The target was the chaperone modulatory protein CbpM from Alphaproteobacteria.

Target sequence: MTDAYAPEQVIESVTSLTAERLSHFERLRIVTPVSTSEGPRYRTLDVRRITLLCELTDDFEVNEDALVIIMSLLDQLHGAHSRLEQVMQAIGAEPSEIKLRLSQRLAEGGIDD

Starting minibinder sequence: DEEEELEEAIAEARGIFDVALQKASELSRTSSLSPEELAEEIWDIFADALKAALRILISALQRVRRRRRRRRRRR

Here is the predicted structure of the unmutated complex.
Amino acid sequence: MTDAYAPEQVIESVTSLTAERLSHFERLRIVTPVSTSEGPRYRTLDVRRITLLCELTDDFEVNEDALVIIMSLLDQLHGAHSRLEQVMQAIGAEPSEIKLRLSQRLAEGGIDD
Amino acid sequence: DEEEELEEAIAEARGIFDVALQKASELSRTSSLSPEELAEEIWDIFADALKAALRILISALQRVRRRRRRRRRRR
Repeated sequence: MTDAYAPEQVIESVTSLTAERLSHFERLRIVTPVSTSEGPRYRTLDVRRITLLCELTDDFEVNEDALVIIMSLLDQLHGAHSRLEQVMQAIGAEPSEIKLRLSQRLAEGGIDD
Repeated sequence: DEEEELEEAIAEARGIFDVALQKASELSRTSSLSPEELAEEIWDIFADALKAALRILISALQRVRRRRRRRRRRR
């Protein structure tokens, strides 16, 4: 864990965030801080997710049901991309002949779904 | 008509995500960031794409609503 933010630090760093709004996002289970002996701590990614939550609510008037759905789908997109990149890195460790064949097949056939 | 406007907006929004995926993949290939830092930057790329797509879709829906209100006010 490279960065761990206290609730006060998160509230200071995110525009329009209040303790009440942060608590609300936690009750919706969109934000889950790490419990520590000093209290809850938030990762840097949590802070970025909270920033988006405030923007969706304030600027786009996204309701709570839609907010939960949108964040779930965005989390899934983010995770799927990360897993795909891990696969591509593993392929990149293969001999140049295999990499060239794979690149050629992808360019020729397009990408399914 | 209204269906064409919405279809065009959906296509534009899809293009925004295509660009975002391309940016995220390029960053993953060229970056020396730690895995955690990379995840943070890729999140921002997708979050920005989402906001841009929402603006396009909401704008299209508002134009459709205005045209429907005008039609209803005619006798």

All structures and changes in binding were computed predictions, and none was confirmed by measurement.

In the first round, A47E was predicted to weaken binding to the target severely. Ala47, on the binder's second helix, had rested against the target's Leu52, and with glutamate there, no reliable bound arrangement emerged. A longer, charged side chain was probably hard to accommodate against a hydrophobic leucine. The starting design remained the running best.

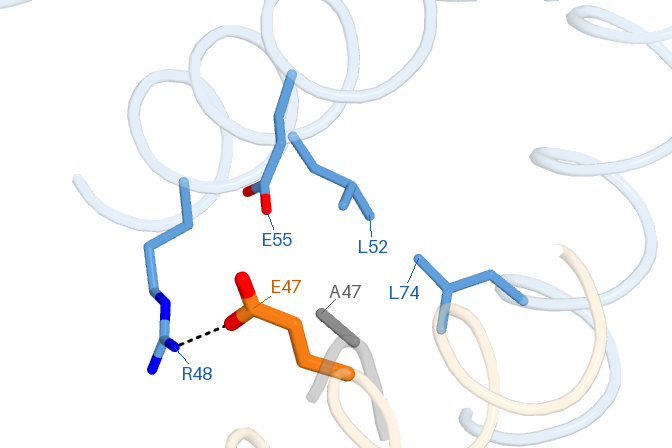
A47E, with the old side chain in gray, the new one in orange, and target residues Arg48, Leu52, Glu55 and Leu74 in blue. Each close-up shows one of several predicted models, with close polar atoms joined by dashes; a bond that most other predictions lack is treated as absent in the text.

The next pair, Q22R and R72G, appeared inconsequential for predicted binding. Binder position 22 lay on the first helix and position 72 near the end of the second. Neither kept up a contact with the target before or after mutation, which probably explained the indifference. Neither mutation was kept.

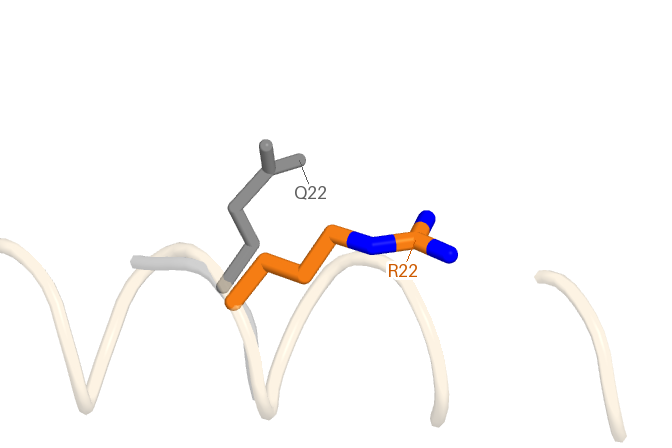
Q22R, with no target residue near enough to be drawn.

In round three, A24L and S28Y produced far looser predicted binding than the running best. On the binder's first helix, Ala24 had sat against the target's His81, and Ser28 against its Glu85. With both enlarged, the binder could no longer be placed on the target with confidence. Crowding was a plausible cause, though the pair did not reveal how much each mutation contributed.

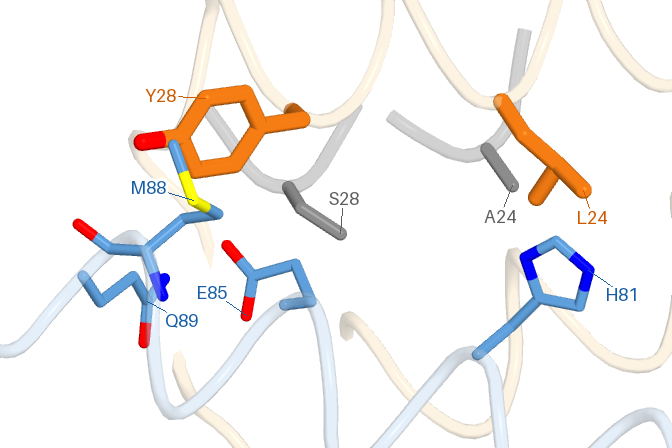
S28Y and A24L beside target residues His81, Glu85, Met88 and Gln89.

The computed effect of F17L with A47T on binding was strongly negative. The binder's Phe17 had met the target's Leu77 from the first helix, while Ala47 met the target's Leu52, and the mutant gave no dependable complex. Leucine may have covered less surface than the aromatic ring, or branched threonine may have fitted poorly in alanine's place, or both.

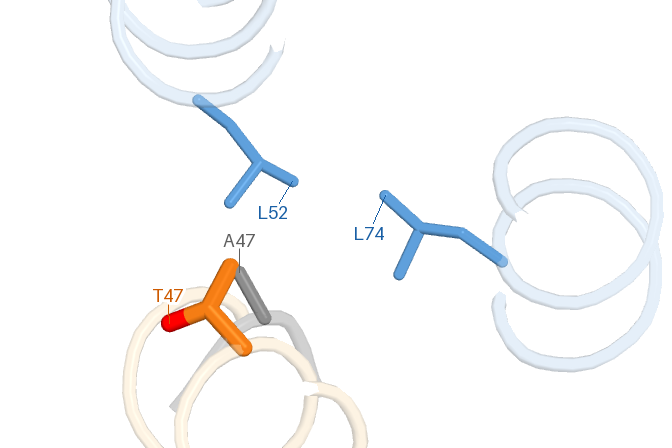
A47T with the target's Leu52 and Leu74.

In round five, E36N left predicted binding essentially unchanged. Glu36, at the start of the binder's second helix, had formed a hydrogen bond with Thr2 in a loop of the target, whereas the shorter asparagine only grazed that residue. This peripheral bond seemed to be worth little, and the starting design stayed in place.

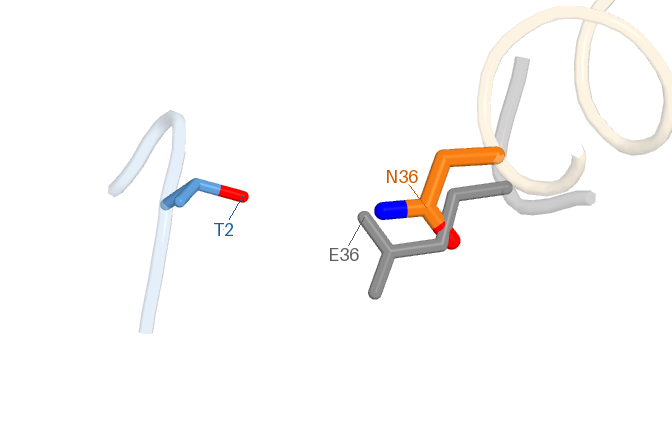
E36N near the target's Thr2.

A24E appeared detrimental to modelled binding. The new glutamate kept alanine's contact with the target's His81 and added a hydrogen bond to it, while the binder's Glu40 gained a salt bridge to the target's Arg48. However, His81 lost its hydrogen bond with the binder's Ser25 and its contact with the binder's Phe46, and the binder's Trp43 parted from the target's Asp75. The larger side chain may have won its own bond at its neighbors' expense.

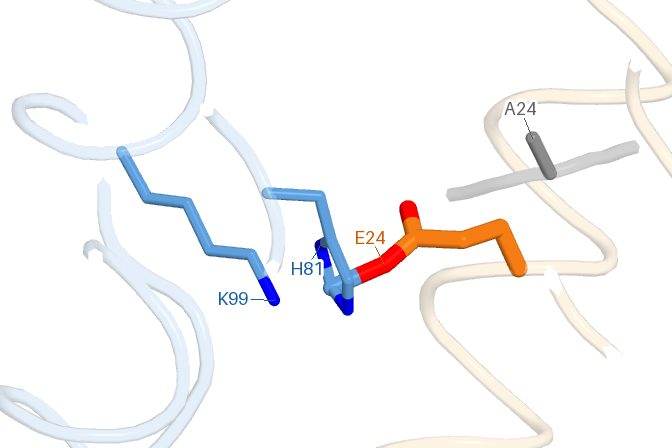
A24E with target residues His81 and Lys99.

Compared with the running best, A47G produced much looser predicted binding. Without alanine's methyl group, the binder hardly reached the target's Leu52 from this position. The backbone hydrogen bond between the binder's Ala39 and the target's His78 also disappeared, although the binder's Leu50 picked up a contact with the target's Leu74.

Glycine probably left a gap and made the helix less stable. Taken with the glutamate result, this suggested a site that needed a small nonpolar side chain, with little tolerance in either direction.

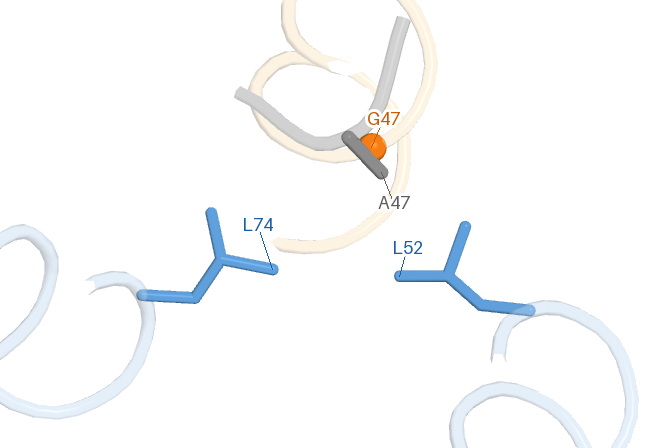
A47G alongside the target's Leu52 and Leu74.

In round eight, the predicted effect of D44T on binding was negative. Asp44, on the binder's second helix, had lain against the target's Arg48 and formed a salt bridge with it. Threonine offered only a hydrogen bond, probably a poor substitute for an opposite charge. Nearby contacts went too: the binder's Trp43, Ala47 and Leu50 lost touch with the target's Asp75, Leu52 and Leu56, respectively.

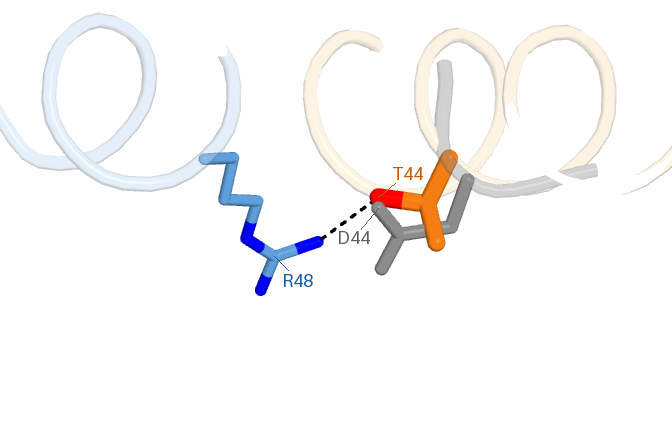
D44T next to the target's Arg48.

Together, E40I and K51A were predicted to weaken binding. Both sat on the binder's second helix, where Ile40 met the same target residues as the glutamate had: Thr44, Leu45 and Arg48. Ala51 still touched the target's Phe60 but lacked lysine's contact with its Leu52 and salt bridge to its Glu55. The binder's Leu50 also came away from the target's Leu56. These losses pointed toward the shortened lysine, although neither mutation was tested alone.

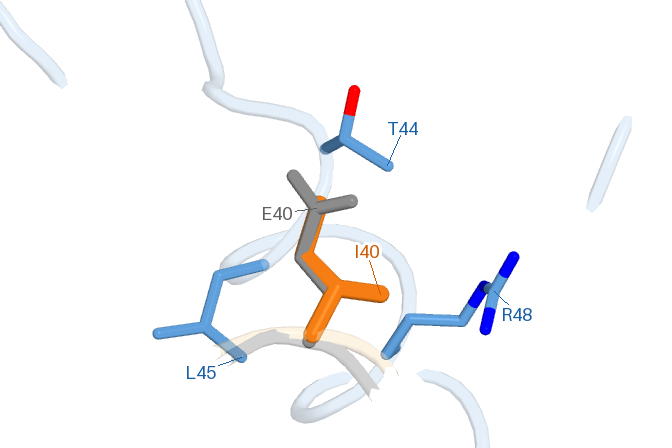
E40I among target residues Thr44, Leu45 and Arg48.

S28R appeared to make little difference to computed binding and was not retained. Like the serine before it, the binder's Arg28 lay against the target's Glu85, with no salt bridge despite their opposite charges. The position could evidently hold a long side chain, so size at 28 alone was unlikely to explain round three, though a rigid tyrosine ring makes different demands from a flexible arginine.

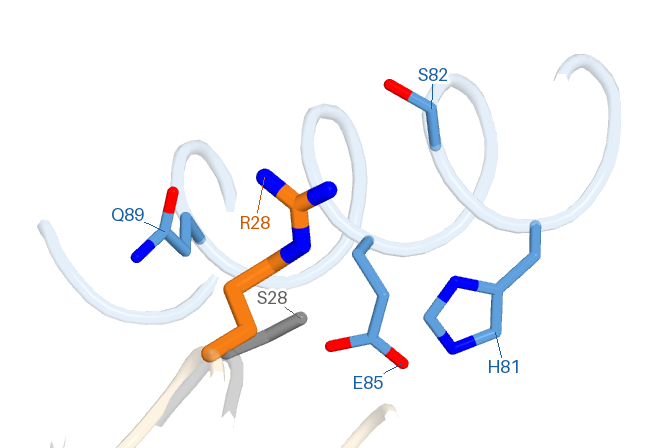
S28R with the target's His81, Ser82, Glu85 and Gln89.

In round eleven, L21S and D44I produced far looser modelled binding than the running best, which was still the starting design. Leu21, on the binder's first helix, had brushed the target's Leu77 and His81, and serine brushed only His81. Ile44 gave up the salt bridge to the target's Arg48 and scarcely reached it. The binder also lost Ser25's hydrogen bond to His81, Glu40's contact with the target's Thr44, and Trp43's with the target's Met71.

Losing the charge at 44 probably hurt, as in round eight. Serine may also have weakened the binder's own hydrophobic packing, but the two effects could not be separated.

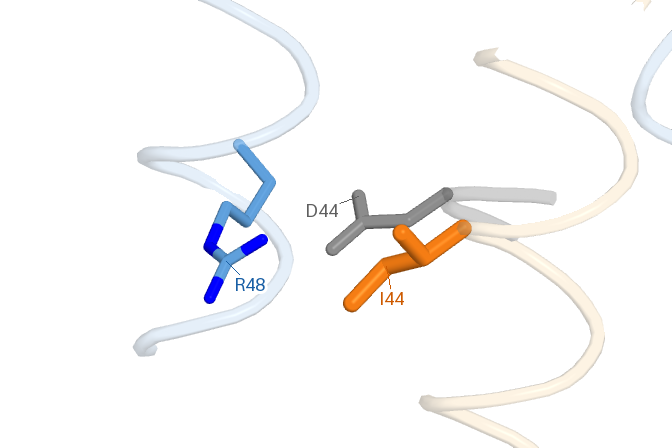
D44I beside the target's Arg48.

The effect of E40V on predicted binding was positive. The binder's Val40 nestled against the target's Thr44, Leu45 and Arg48 just as glutamate had, so the contacts alone did not explain the gain. A compact hydrophobic side chain may have been a better match for the leucine and the nonpolar parts of the threonine and arginine, with no charge to pull out of water. E40V was carried forward in the new running best.

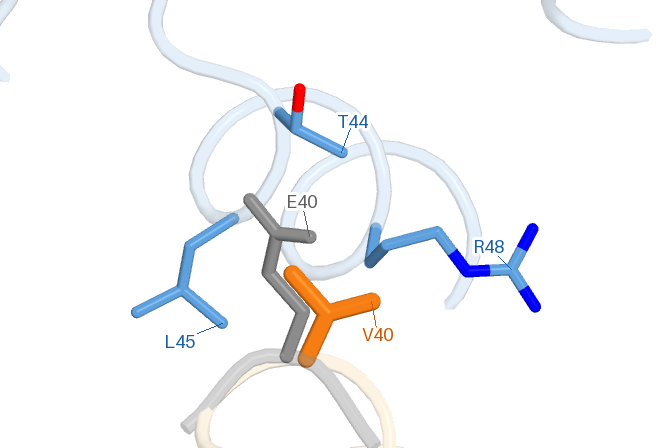
E40V with target residues Thr44, Leu45 and Arg48.

Added to that design, D1G and I42T were predicted to strengthen binding. Position 1, at the binder's loose N-terminal end, made no lasting target contact in either form. On the second helix, Ile42 had leaned against the target's His78 and His81, whereas threonine formed a hydrogen bond with His78. On the first helix, Ser25 gained a backbone hydrogen bond with His81, and Arg29 a salt bridge to the target's Glu85.

A smaller, polar residue may have suited the histidines and let the first helix settle against the target, though a contribution from D1G could not be excluded. Both mutations joined E40V in the running best.

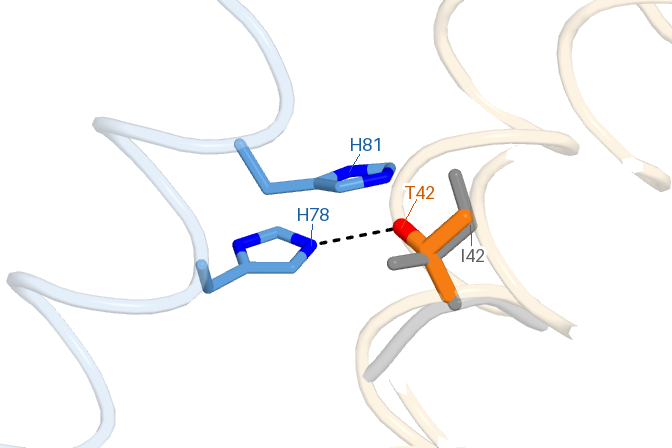
I42T beside the target's His78 and His81.

In round fourteen, A39E with W43F appeared inconsequential for predicted binding. On the binder's second helix, Glu39 kept the backbone hydrogen bond to the target's His78 and added packing against that residue and the target's Leu45. Phe43 preserved tryptophan's contacts with the target's Leu45, Arg49, Leu52, Leu74 and His78. It lost the target's Met71 and Asp75 but gained its Arg48 and a backbone hydrogen bond to His78. Either a smaller aromatic ring was enough or the mutations offset each other, and neither was kept.

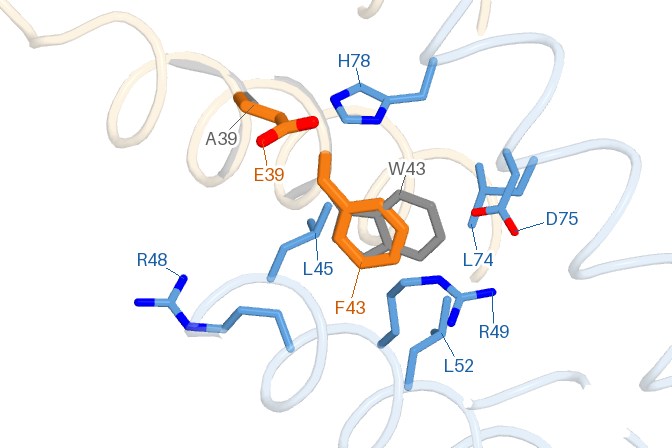
W43F and A39E among the target's Leu45, Arg48, Arg49, Leu52, Leu74, Asp75 and His78.

E36D, when compared with the running best, produced roughly equivalent computed binding. The binder's Glu36 by now only skimmed the target's Thr2, while aspartate lay against the target's Met1 and formed a hydrogen bond with its backbone. As with asparagine earlier, changing contacts at this probably mobile end of the target seemed to count for little. Glu36 stayed.

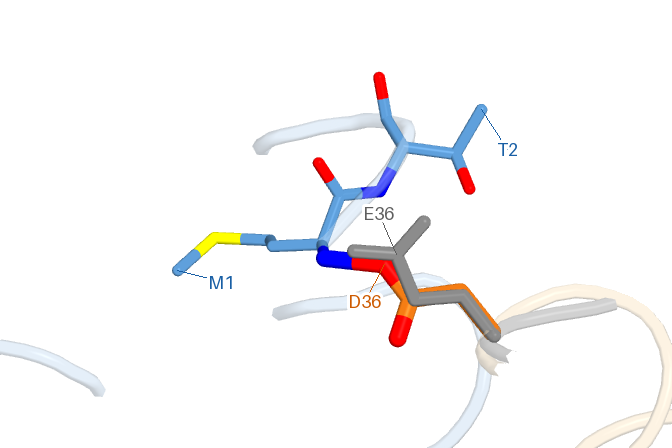
E36D near target residues Met1 and Thr2.

The modelled effect of K51Y on binding was negative. The binder's Lys51 had stretched along the target's Leu52, Glu55 and Phe60, forming a salt bridge with Glu55. Tyrosine still touched Glu55 and Phe60 and made a hydrogen bond to the target's Asp59, but it lost the salt bridge and the Leu52 contact. Elsewhere, the binder's Asp44 gained packing against the target's Arg48, while its Leu50 lost the target's Leu56. The new contacts apparently did not repay those given up.

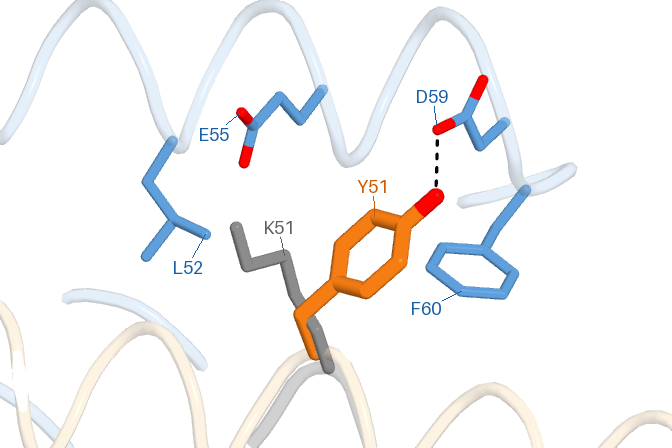
K51Y with the target's Leu52, Glu55, Asp59 and Phe60.

In round seventeen, K51L and R55Q were predicted to weaken binding. The binder's Leu51 reached the same target residues as lysine but could not form the salt bridge to Glu55. One helical turn along, Gln55 made only glancing contact with the target's Phe60, where arginine had rested, and the binder's Leu50 lost the target's Leu56 and Ile70. R55Q may have contributed, but every variant that replaced Lys51 fared worse, suggesting that its charge mattered.

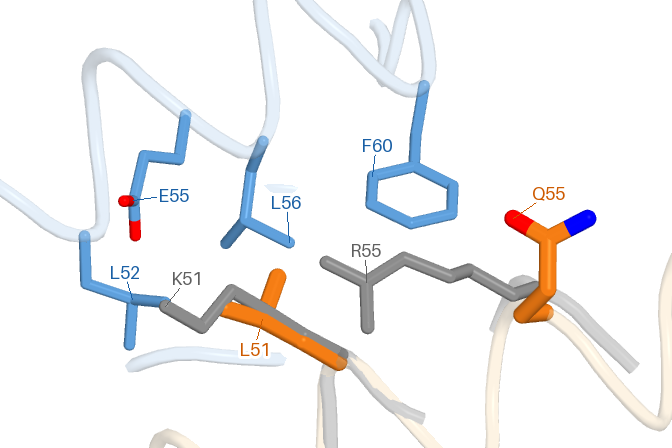
K51L and R55Q beside target residues Leu52, Glu55, Leu56 and Phe60.

The best design overall came from round thirteen and carried D1G, E40V and I42T. It was predicted to bind far better than the starting design, with a confidently modelled interface.

Final sequence: GEEEELEEAIAEARGIFDVALQKASELSRTSSLSPEELAVETWDIFADALKAALRILISALQRVRRRRRRRRRRR

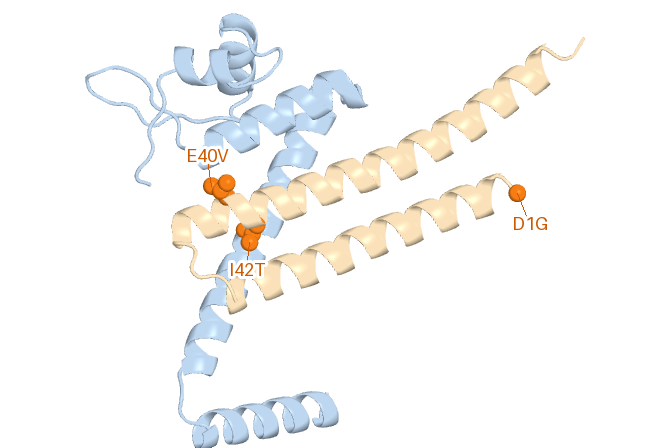
The whole final complex, with the target in pale blue, the binder in pale orange, and side chains that differ from the start as orange spheres.

Against CbpM, the predictions favored a hydrophobic stripe along the binder's second helix. It ran from valine at 40, through an aromatic ring at 43 and alanine at 47 beside the target's Leu52, to leucines at 50 and 54 facing the target's Leu56, Ile70 and Phe60. The binder's Phe17 and Phe46 covered the target's Leu77, although positions 46, 50 and 54 were never varied. Beside that stripe, the predictions favored matched charges, with the binder's Asp44 opposite the target's Arg48 and its Lys51 opposite the target's Glu55. Near the target's His78 and His81, the preferred design used small residues, Ala24, Ser25 and Thr42, with its Arg29 reaching the target's Glu85.

Binder positions 28 and 36 tolerated the single mutations tried. The changes to avoid, by these predictions, were replacing Ala47, enlarging Ala24, and removing the charge at 44 or 51, even in exchange for a new hydrogen bond.